# Side-chain swaps in a minibinder against an NYN domain

The site on this NYN domain-containing protein, from the Terrabacteria group, mixes greasy and charged chemistry. Methionines and valines lie across helices and a neighboring strand, interspersed with serines, glutamates, an arginine and a tyrosine. A binder has to cover the nonpolar surface without leaving polar groups buried and unpaired. All structures and effects on binding here are computational predictions, not measurements.

Target sequence: MERLIVDGYNVIHAWPSLKKLLSTASLEAARDELIQRVSVLGMITGESVTVVFDAHHSTSRANSSEMVEGVQVTFTRKGHSADHAIERLAYDASKSRDIITVATSDRFQRDLVRGMGGAVISALELERRVIEAEQEMTRRVKKYQ

Starting binder, 66 residues: SREELAERLYEKYSEELSGMSSEELLEEFKKPVERVLERPGLSDEEIRVAIQGILKKFKRYIKKAQ

Predicted starting complex, target first:
Amino acid sequence: MERLIVDGYNVIHAWPSLKKLLSTASLEAARDELIQRVSVLGMITGESVTVVFDAHHSTSRANSSEMVEGVQVTFTRKGHSADHAIERLAYDASKSRDIITVATSDRFQRDLVRGMGGAVISALELERRVIEAEQEMTRRVKKYQ
Amino acid sequence: SREELAERLYEKYSEELSGMSSEELLEEFKKPVERVLERPGLSDEEIRVAIQGILKKFKRYIKKAQ
């Protein structure tokens, strides 16, 4: 199985459109837009997409995860960073022989993921892939309408 | 079974799209649905949510193209 794991807040702060949405609307709006956009990418590429967010005010003792529009959305438990959750997800995927890609611009996380045999793409490369997938979706719909 | 759930959801959503799209576009809808059904570890509710998300996106893009 091909898996894409997205460092949610790293991407939100890297994409100009999401950073603007964060400042002009809300964090929730920025998260929702990220989820919506990567869901299109997953549909086109066939990758299983997980987005990981730090739970800033969580009192939960366990990570929470839910399916939102075909994207698995994980919020970390209190005291745990997105880095730790992403490392765990990448480790579990490597044990299952899944092909993993982590989308983050964090250099530290890049080295850890590559050490586990995973691929890493930057947040801006993720944005480029999302745009291409959205254009592909438009092309398919126009071609076959 | 998962297979029975898949068949029911596919039939339901194909009917919803059939008035809005060509047969070729319905085949494009089938591809991501089949991928969801092949993913291990998803509950029936997670499968339903994922397929509903696929349908929502196809409807949105079809409306934009009209």
């Amino acid at each position: 199985m091909e898996r894409l794991i997205v460092d949610g807040y790293n991407v939100i702060h890297a994409w100009p459109s999401l950073k603007k949405l964060l400042s002009t609307a809300s964090l929730e709006a920025a998260r929702d837009e990220l989820i919506q956009r990567v869901s299109v990418l997953g549909m086109i590429t066939g990758e299983s997409v997980t987005v990981v967010f730090d739970a800033h005010h969580s009192t939960s003792r366990a990570n929470s995860s839910e399916m939102v529009e075909g994207v698995q959305v994980t919020f970390t438990r209190k005291g745990h960073s997105a880095d730790h959750a992403i490392e765990r997800l990448a480790y579990d995927a490597s044990k299952s022989r899944d092909i993993i890609t982590v989308a983050t611009s964090d250099r530290f996380q890049r080295d850890l993921v590559r050490g586990m045999g995973g691929a890493v793409i930057s947040a801006l490369e993720l944005e480029r892939r999302v745009i291409e997938a959205e254009q592909e979706m438009t092309r398919r719909v126009k071609k076959y309408q | 079974s998962r297979e029975e759930l898949a068949e029911r959801l596919y039939e339901k959503y194909s009917e919803e799209l059939s008035g809005m799209s060509s047969e070729e576009l319905l085949e494009e809808f089938k591809k991501p649905v089949e991928r969801v059904l092949e993913r291990p570890g998803l509950s029936d509710e997670e499968i339903r949510v994922a397929i509903q998300g696929i349908l929502k996106k196809f409807k949105r893009y079809i409306k934009k193209a009209q």

The binder has three helices and meets the target mainly through the second and third. Each variant is built on and compared with the parent, the best design up to that point. All swaps are in the binder.

## L25F/A50E/G53D/Q66E

L25F/A50E/G53D/Q66E is predicted to bind far more loosely than the parent. In helix 2, L25 rests against target V141 and Y144, whereas F25 finds no lasting partner. In helix 3, D53 presses an acid against target E69, and E50 only grazes the target. Terminal E66 loses a faint contact. The binder shifts, gaining a salt bridge to target K143 but losing hydrogen bonds from its S22, R35 and R39. Both the bulkier ring and the adjacent acids are plausible causes.

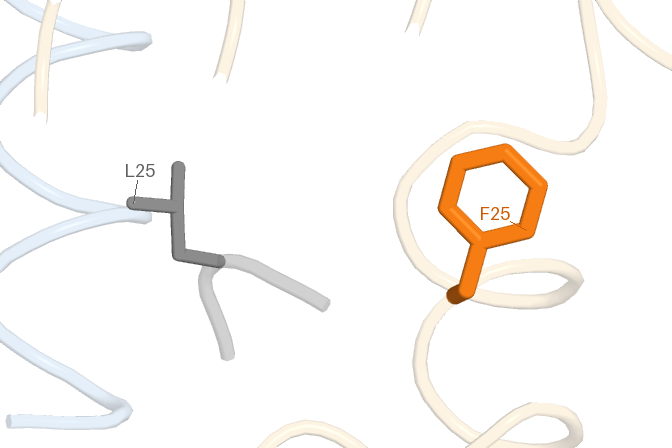
L25F with the old binder laid onto the new pose, the old side chain gray and the new orange; target residues, blue in these close-ups, are too distant to appear. Here and below, any dashes link polar atoms that lie close in one sampled model; the text goes by what most predictions agree on, which may be fewer bonds.

## Y61F

Y61F is a probable improvement and becomes the parent. In helix 3, Y61 contacts target M137, while F61 also reaches V40 and E134. Removing the hydroxyl may let the ring settle further into this largely nonpolar patch.

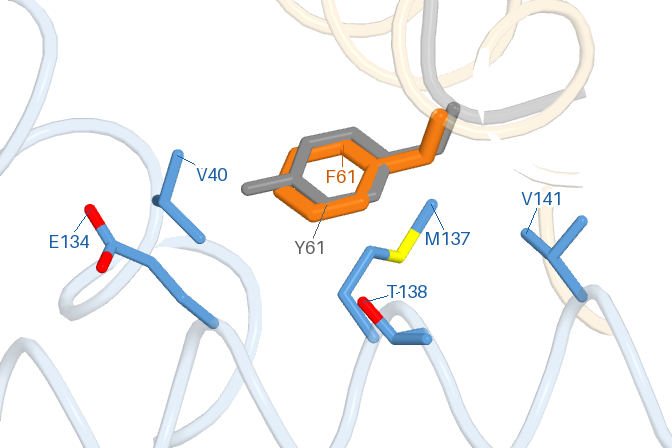
Y61F among target V40, E134, M137, T138 and V141.

## E28P/R60N

Versus the parent, E28P/R60N is predicted to be a much weaker binder. No reliable bound structure emerges. In the parent, E28 forms a salt bridge with target R140 and lies against Y144, while R60 only skims Q36 and V40. Proline removes the charge and could disrupt helix 2, making it the likelier culprit, though the swaps are not separated.

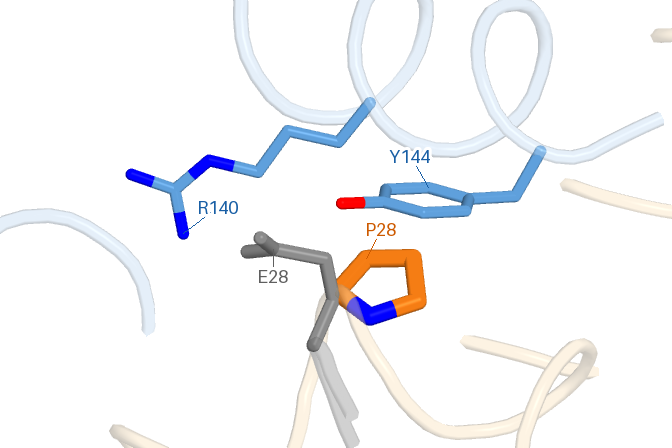
E28P beside target R140 and Y144.

## I54L

I54L is expected to bind much more loosely than the parent. Both isomers touch target M43 from helix 3, but with leucine, binder F58 loses M43 and binder K57 loses its hydrogen bonds to target S39 and E69. Isoleucine's branching apparently helps hold its neighbors in place, and new contacts with target M67 do not compensate.

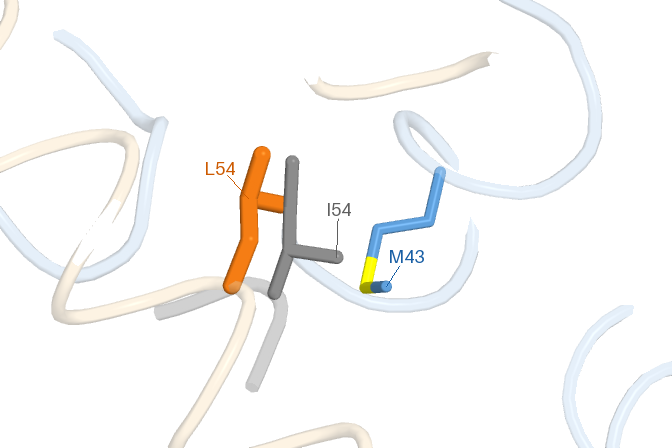
I54L against target M43.

## A6G/S43T/A50S/K57N

A6G/S43T/A50S/K57N brings a probable improvement and is carried forward whole. Binder positions 6 and 43 stay off the interface, and S50 is as marginal as A50. In helix 3, N57 retains the hydrogen bond to target S39 and the contact with M43, while giving up lysine's reach to V40 and E69. A short, neutral amide may be easier to bury beside methionine, but no single swap can be credited.

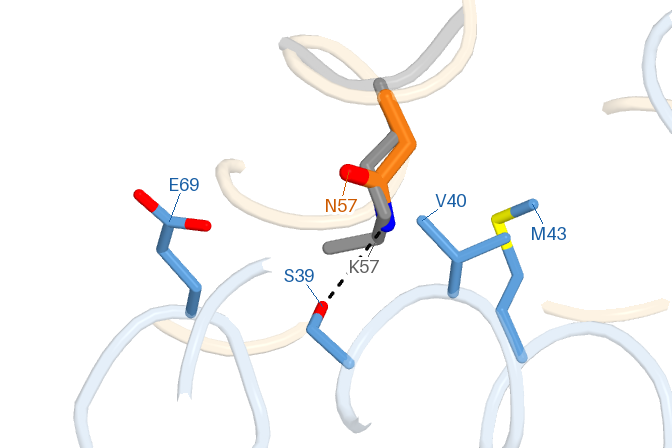
K57N with target S39, V40, M43 and E69.

## E24Q

Versus the parent, E24Q is modelled as an equally good binder, and it is not kept. Both side chains lean on target Y144 from helix 2, which suggests that this contact does not need a charge.

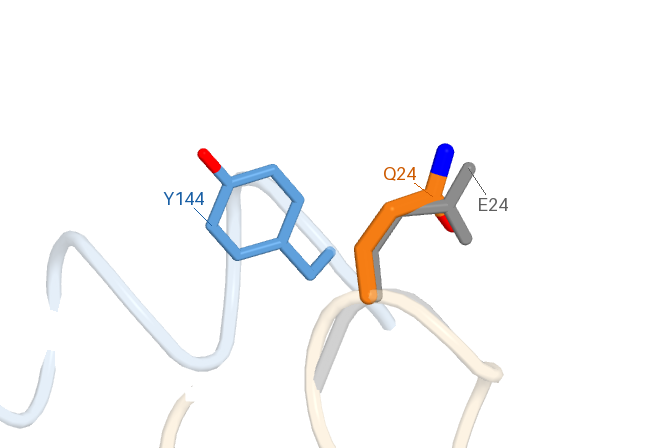
E24Q next to target Y144.

## G53A

G53A is predicted to bind far more loosely than the parent. G53, in helix 3, lightly touches target E69, and with alanine the complex cannot be modelled with confidence. The helix may pass too close to the target's loop to admit even a methyl group, which would also fit the earlier result with aspartate.

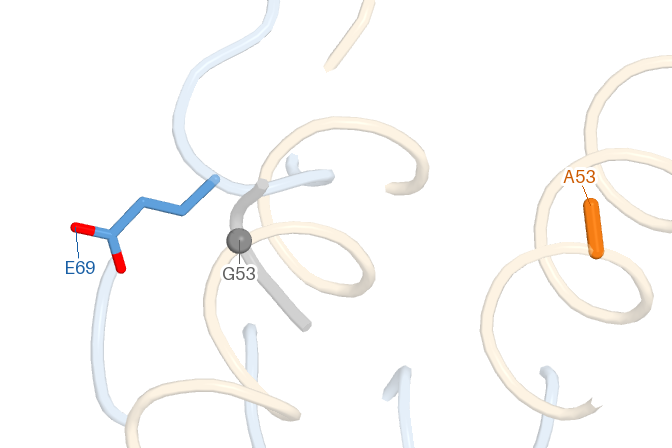
G53A near target E69, with the variant laid onto the parent's pose.

## E28R

E28R is a probable impairment and is dropped. The salt bridge to target R140 gives way to a positive charge near R140 and K143. R28 still contacts R140 and hydrogen-bonds to Y144, but binder L25 loses Y144. Repulsion at this basic patch plausibly outweighs both the new bond and a salt bridge gained between binder R60 and target E69.

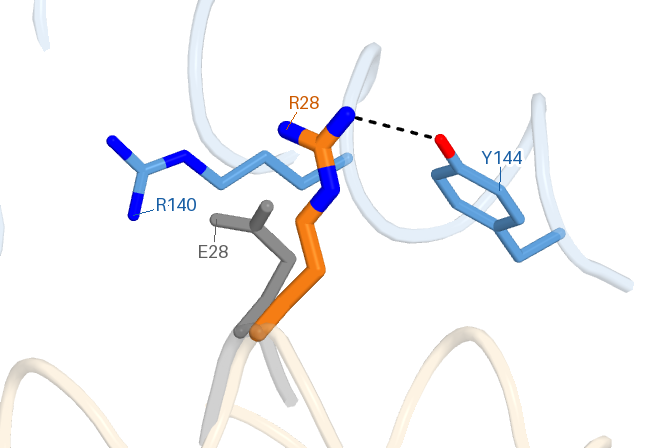
E28R facing target R140 and Y144.

## F61Y

Versus the parent, F61Y is expected to bind about as well, and F61 stays. Tyrosine keeps target E134 and M137 but loses V40. The earlier advantage of phenylalanine does not recur, so it may be small or depend on the surrounding sequence.

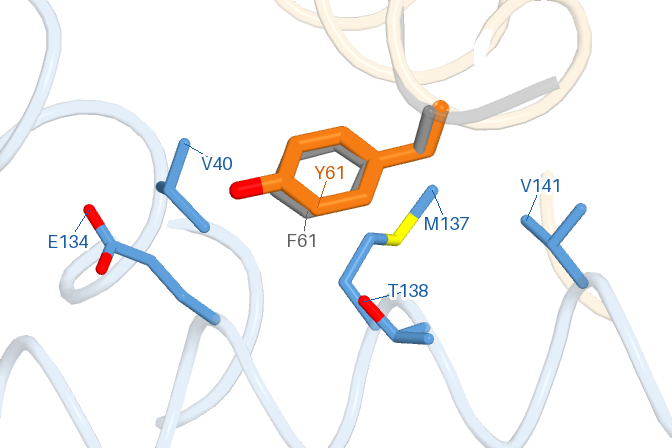
F61Y among target V40, E134, M137, T138 and V141.

## E24Q/G53A

E24Q/G53A is expected to be far looser than the parent. The model finds no dependable placement for it. Since E24Q alone is neutral and G53A alone has this same effect, the methyl group near target E69 is the likely cause.

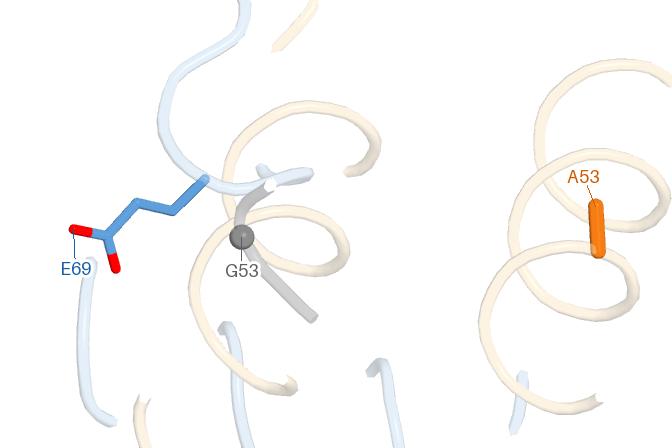
G53A of the double variant, laid onto the parent's pose near target E69.

## E24S/V49A/F58Y/I62K

E24S/V49A/F58Y/I62K is a probable large impairment. Its bound geometry is too uncertain to give contacts. The swaps shorten the side chains facing target Y144 (E24) and M67 and V68 (V49), add a hydroxyl to the ring at M43 and M137 (F58), and put a charge by V141 (I62). Any of these could spoil nonpolar packing.

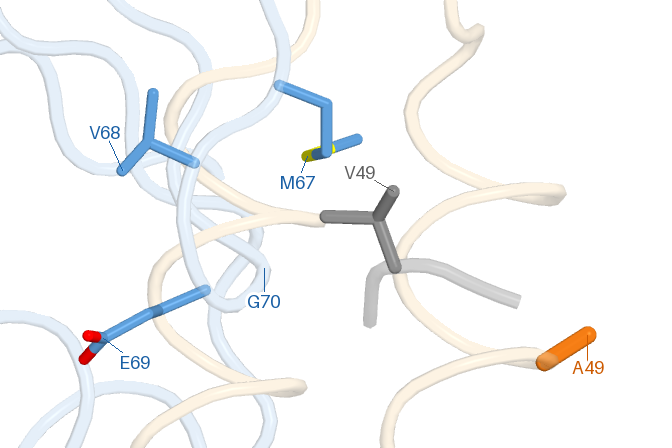
V49A laid onto the parent's pose beside target M67, V68, E69 and G70.

## E24I/R35H/E46D/F61M

Versus the parent, E24I/R35H/E46D/F61M is computed to be much weaker. I24 and D46 keep their respective target partners, Y144 and M67, and M61 trades target V40 for V141. In helix 2, H35 stays near target G46 but lacks arginine's hydrogen bond to the M43 backbone. That lost bond and the missing ring at 61 are both candidate explanations.

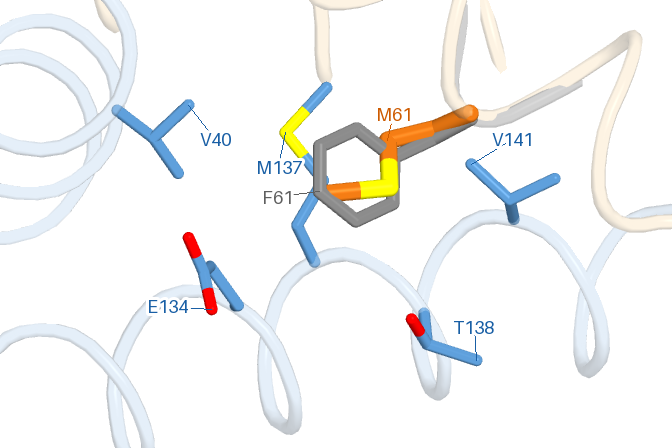
F61M with target V40, E134, M137, T138 and V141.

## R39H

R39H is predicted to bind far more loosely than the parent. R39 extends from the loop between helices 2 and 3 to lie against target S48 and hydrogen-bond to it. With histidine, no credible complex is obtained. The shorter, mostly uncharged side chain may fail to span the gap.

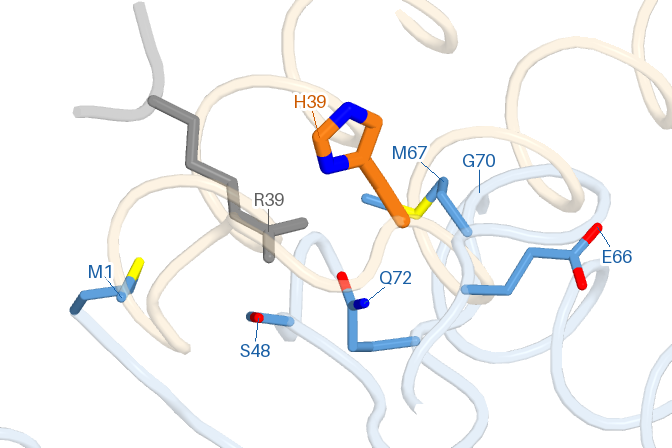
R39H laid onto the parent's pose, with target M1, S48, E66, M67, G70 and Q72.

## V49W

V49W is a probable impairment. From helix 3, V49 meets target M67 and V68, whereas tryptophan holds only M67. The large ring seems to fit this strand less well than a compact branched side chain.

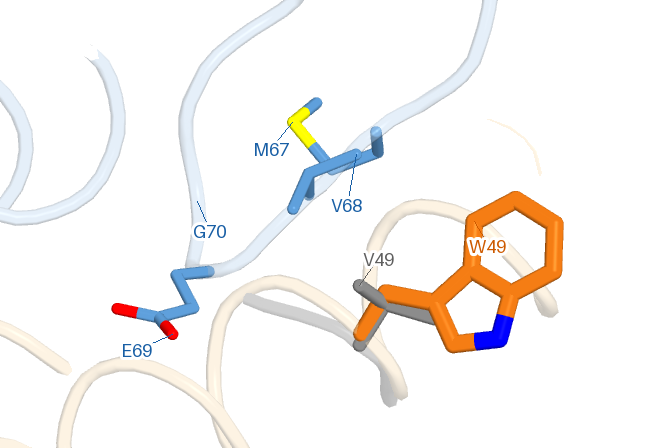
V49W against target M67, V68, E69 and G70.

## E28L/R39T/N57L/F58L

Versus the parent, E28L/R39T/N57L/F58L is modelled as a far weaker binder. L28 forfeits the salt bridge to target R140, T39 leaves target S48 for M67, and L57 abandons target S39 and M43 for Q36 and E69. L58 keeps only target M137. The binder moves, and its P32 also loses M43. The new contacts appear to be poor substitutes for the polar links and the cover over M43.

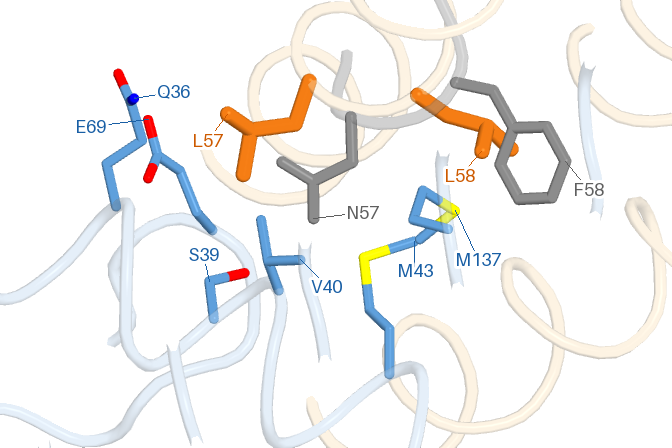
N57L and F58L with target Q36, S39, V40, M43, E69 and M137.

## E24Q/R48E

E24Q/R48E is predicted to bind more tightly than the parent and replaces it. Q24 retains target Y144, and binder position 48, in helix 3, has no persistent target contact with either residue. E24Q alone is neutral, which points to R48E or the combination. The contacts do not explain the gain.

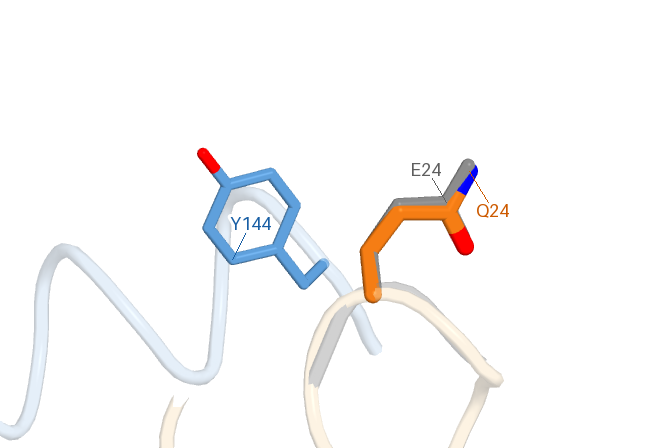
E24Q of the double variant beside target Y144.

## S14A/E15K

S14A/E15K is expected to make little difference to binding and is not kept. Both positions lie in helix 1, clear of the target before and after, which may be why even a charge reversal is tolerated.

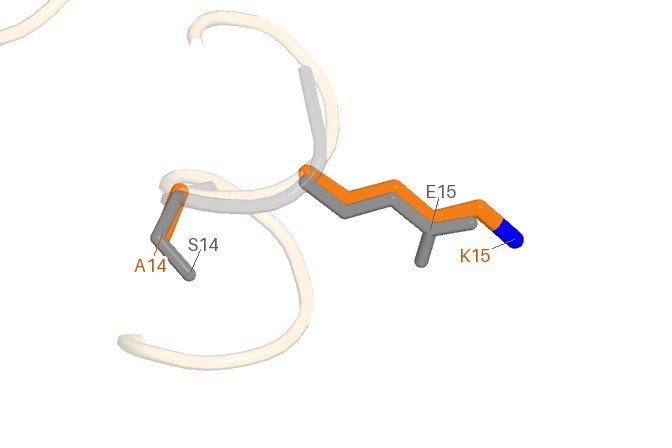
S14A and E15K, with no target residue near enough to draw.

## E28L

Versus the parent, E28L is predicted to be much weaker. Leucine still touches target R140 but cannot pair with its charge, and it loses Y144. Binder S22 also loses its hydrogen bond to the Y144 backbone, and binder L25 leaves V141 and Y144. The salt bridge thus appears to hold this end of helix 2 against the target.

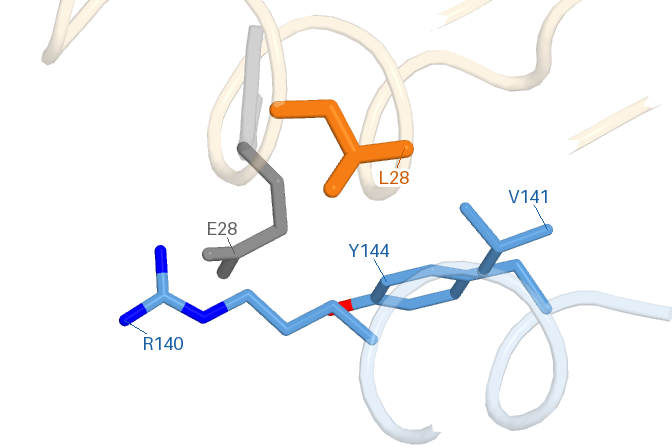
E28L with target R140, V141 and Y144.

## E46K/V49Q/F58W/A65N

E46K/V49Q/F58W/A65N is expected to bind far more loosely than the parent. All the swaps lie in helix 3. K46 and Q49 keep target M67, but Q49 loses V68. W58 adds target R140 and V141 to M43 and M137, and N65 moves into firmer contact with V141. Crowding by tryptophan or polar groups on nonpolar surface could be responsible, but the contacts do not settle it.

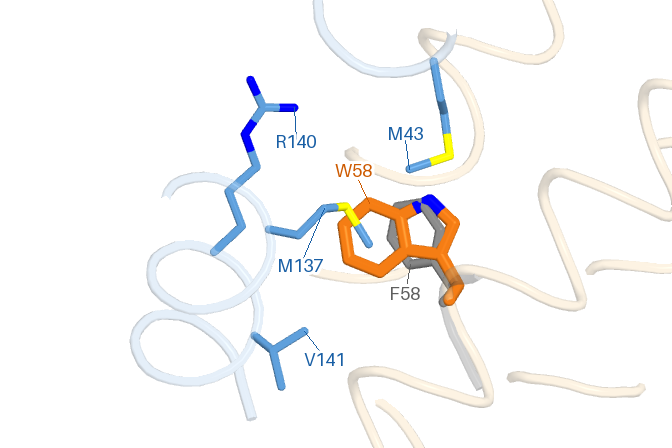
F58W among target M43, M137, R140 and V141.

## Resulting design

The best design carries A6G/E24Q/S43T/R48E/A50S/K57N/Y61F. It is predicted to bind far better than the starting sequence, with a confidently modelled interface.

Final binder: SREELGERLYEKYSEELSGMSSEQLLEEFKKPVERVLERPGLTDEEIEVSIQGILKNFKRFIKKAQ

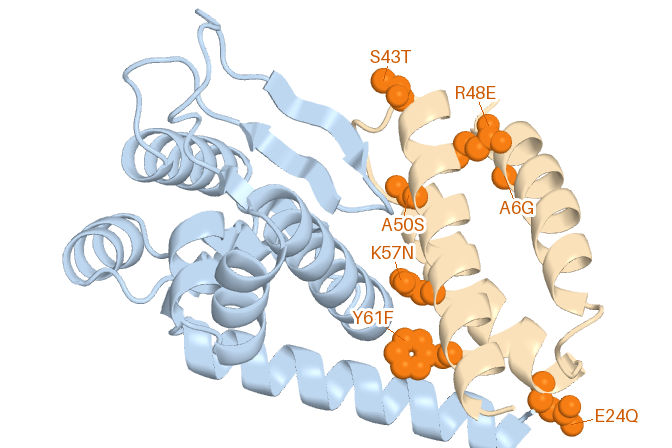
The final complex, target pale blue and binder pale orange, with side chains that differ from the start as orange spheres.

## What the target favors

The predictions favor a closely fitted nonpolar center. Binder P32, I54 and F58 cover target M43, while F58 and an aromatic ring at 61 cover M137. Binder L25 and I62 meet target V141, and compact V49 suits M67 and V68. Binder position 53 is best left as glycine beside target E69.

Around this center, the models favor an acid at binder 28 for target R140, a long arginine at 39 reaching target S48, and a hydrogen-bonding side chain such as asparagine at 57 for target S39. Binder S22 and R35 bond to the target backbone and K56 pairs with target E69, though none is tested alone. Binder position 24 accepts glutamate or glutamine.

The predictions argue against any side chain at 53, leucine at 54, tryptophan at 49, histidine at 39, and a basic or nonpolar residue at 28. Extra contacts alone do not signal tighter predicted binding, particularly when they displace the polar links at the rim.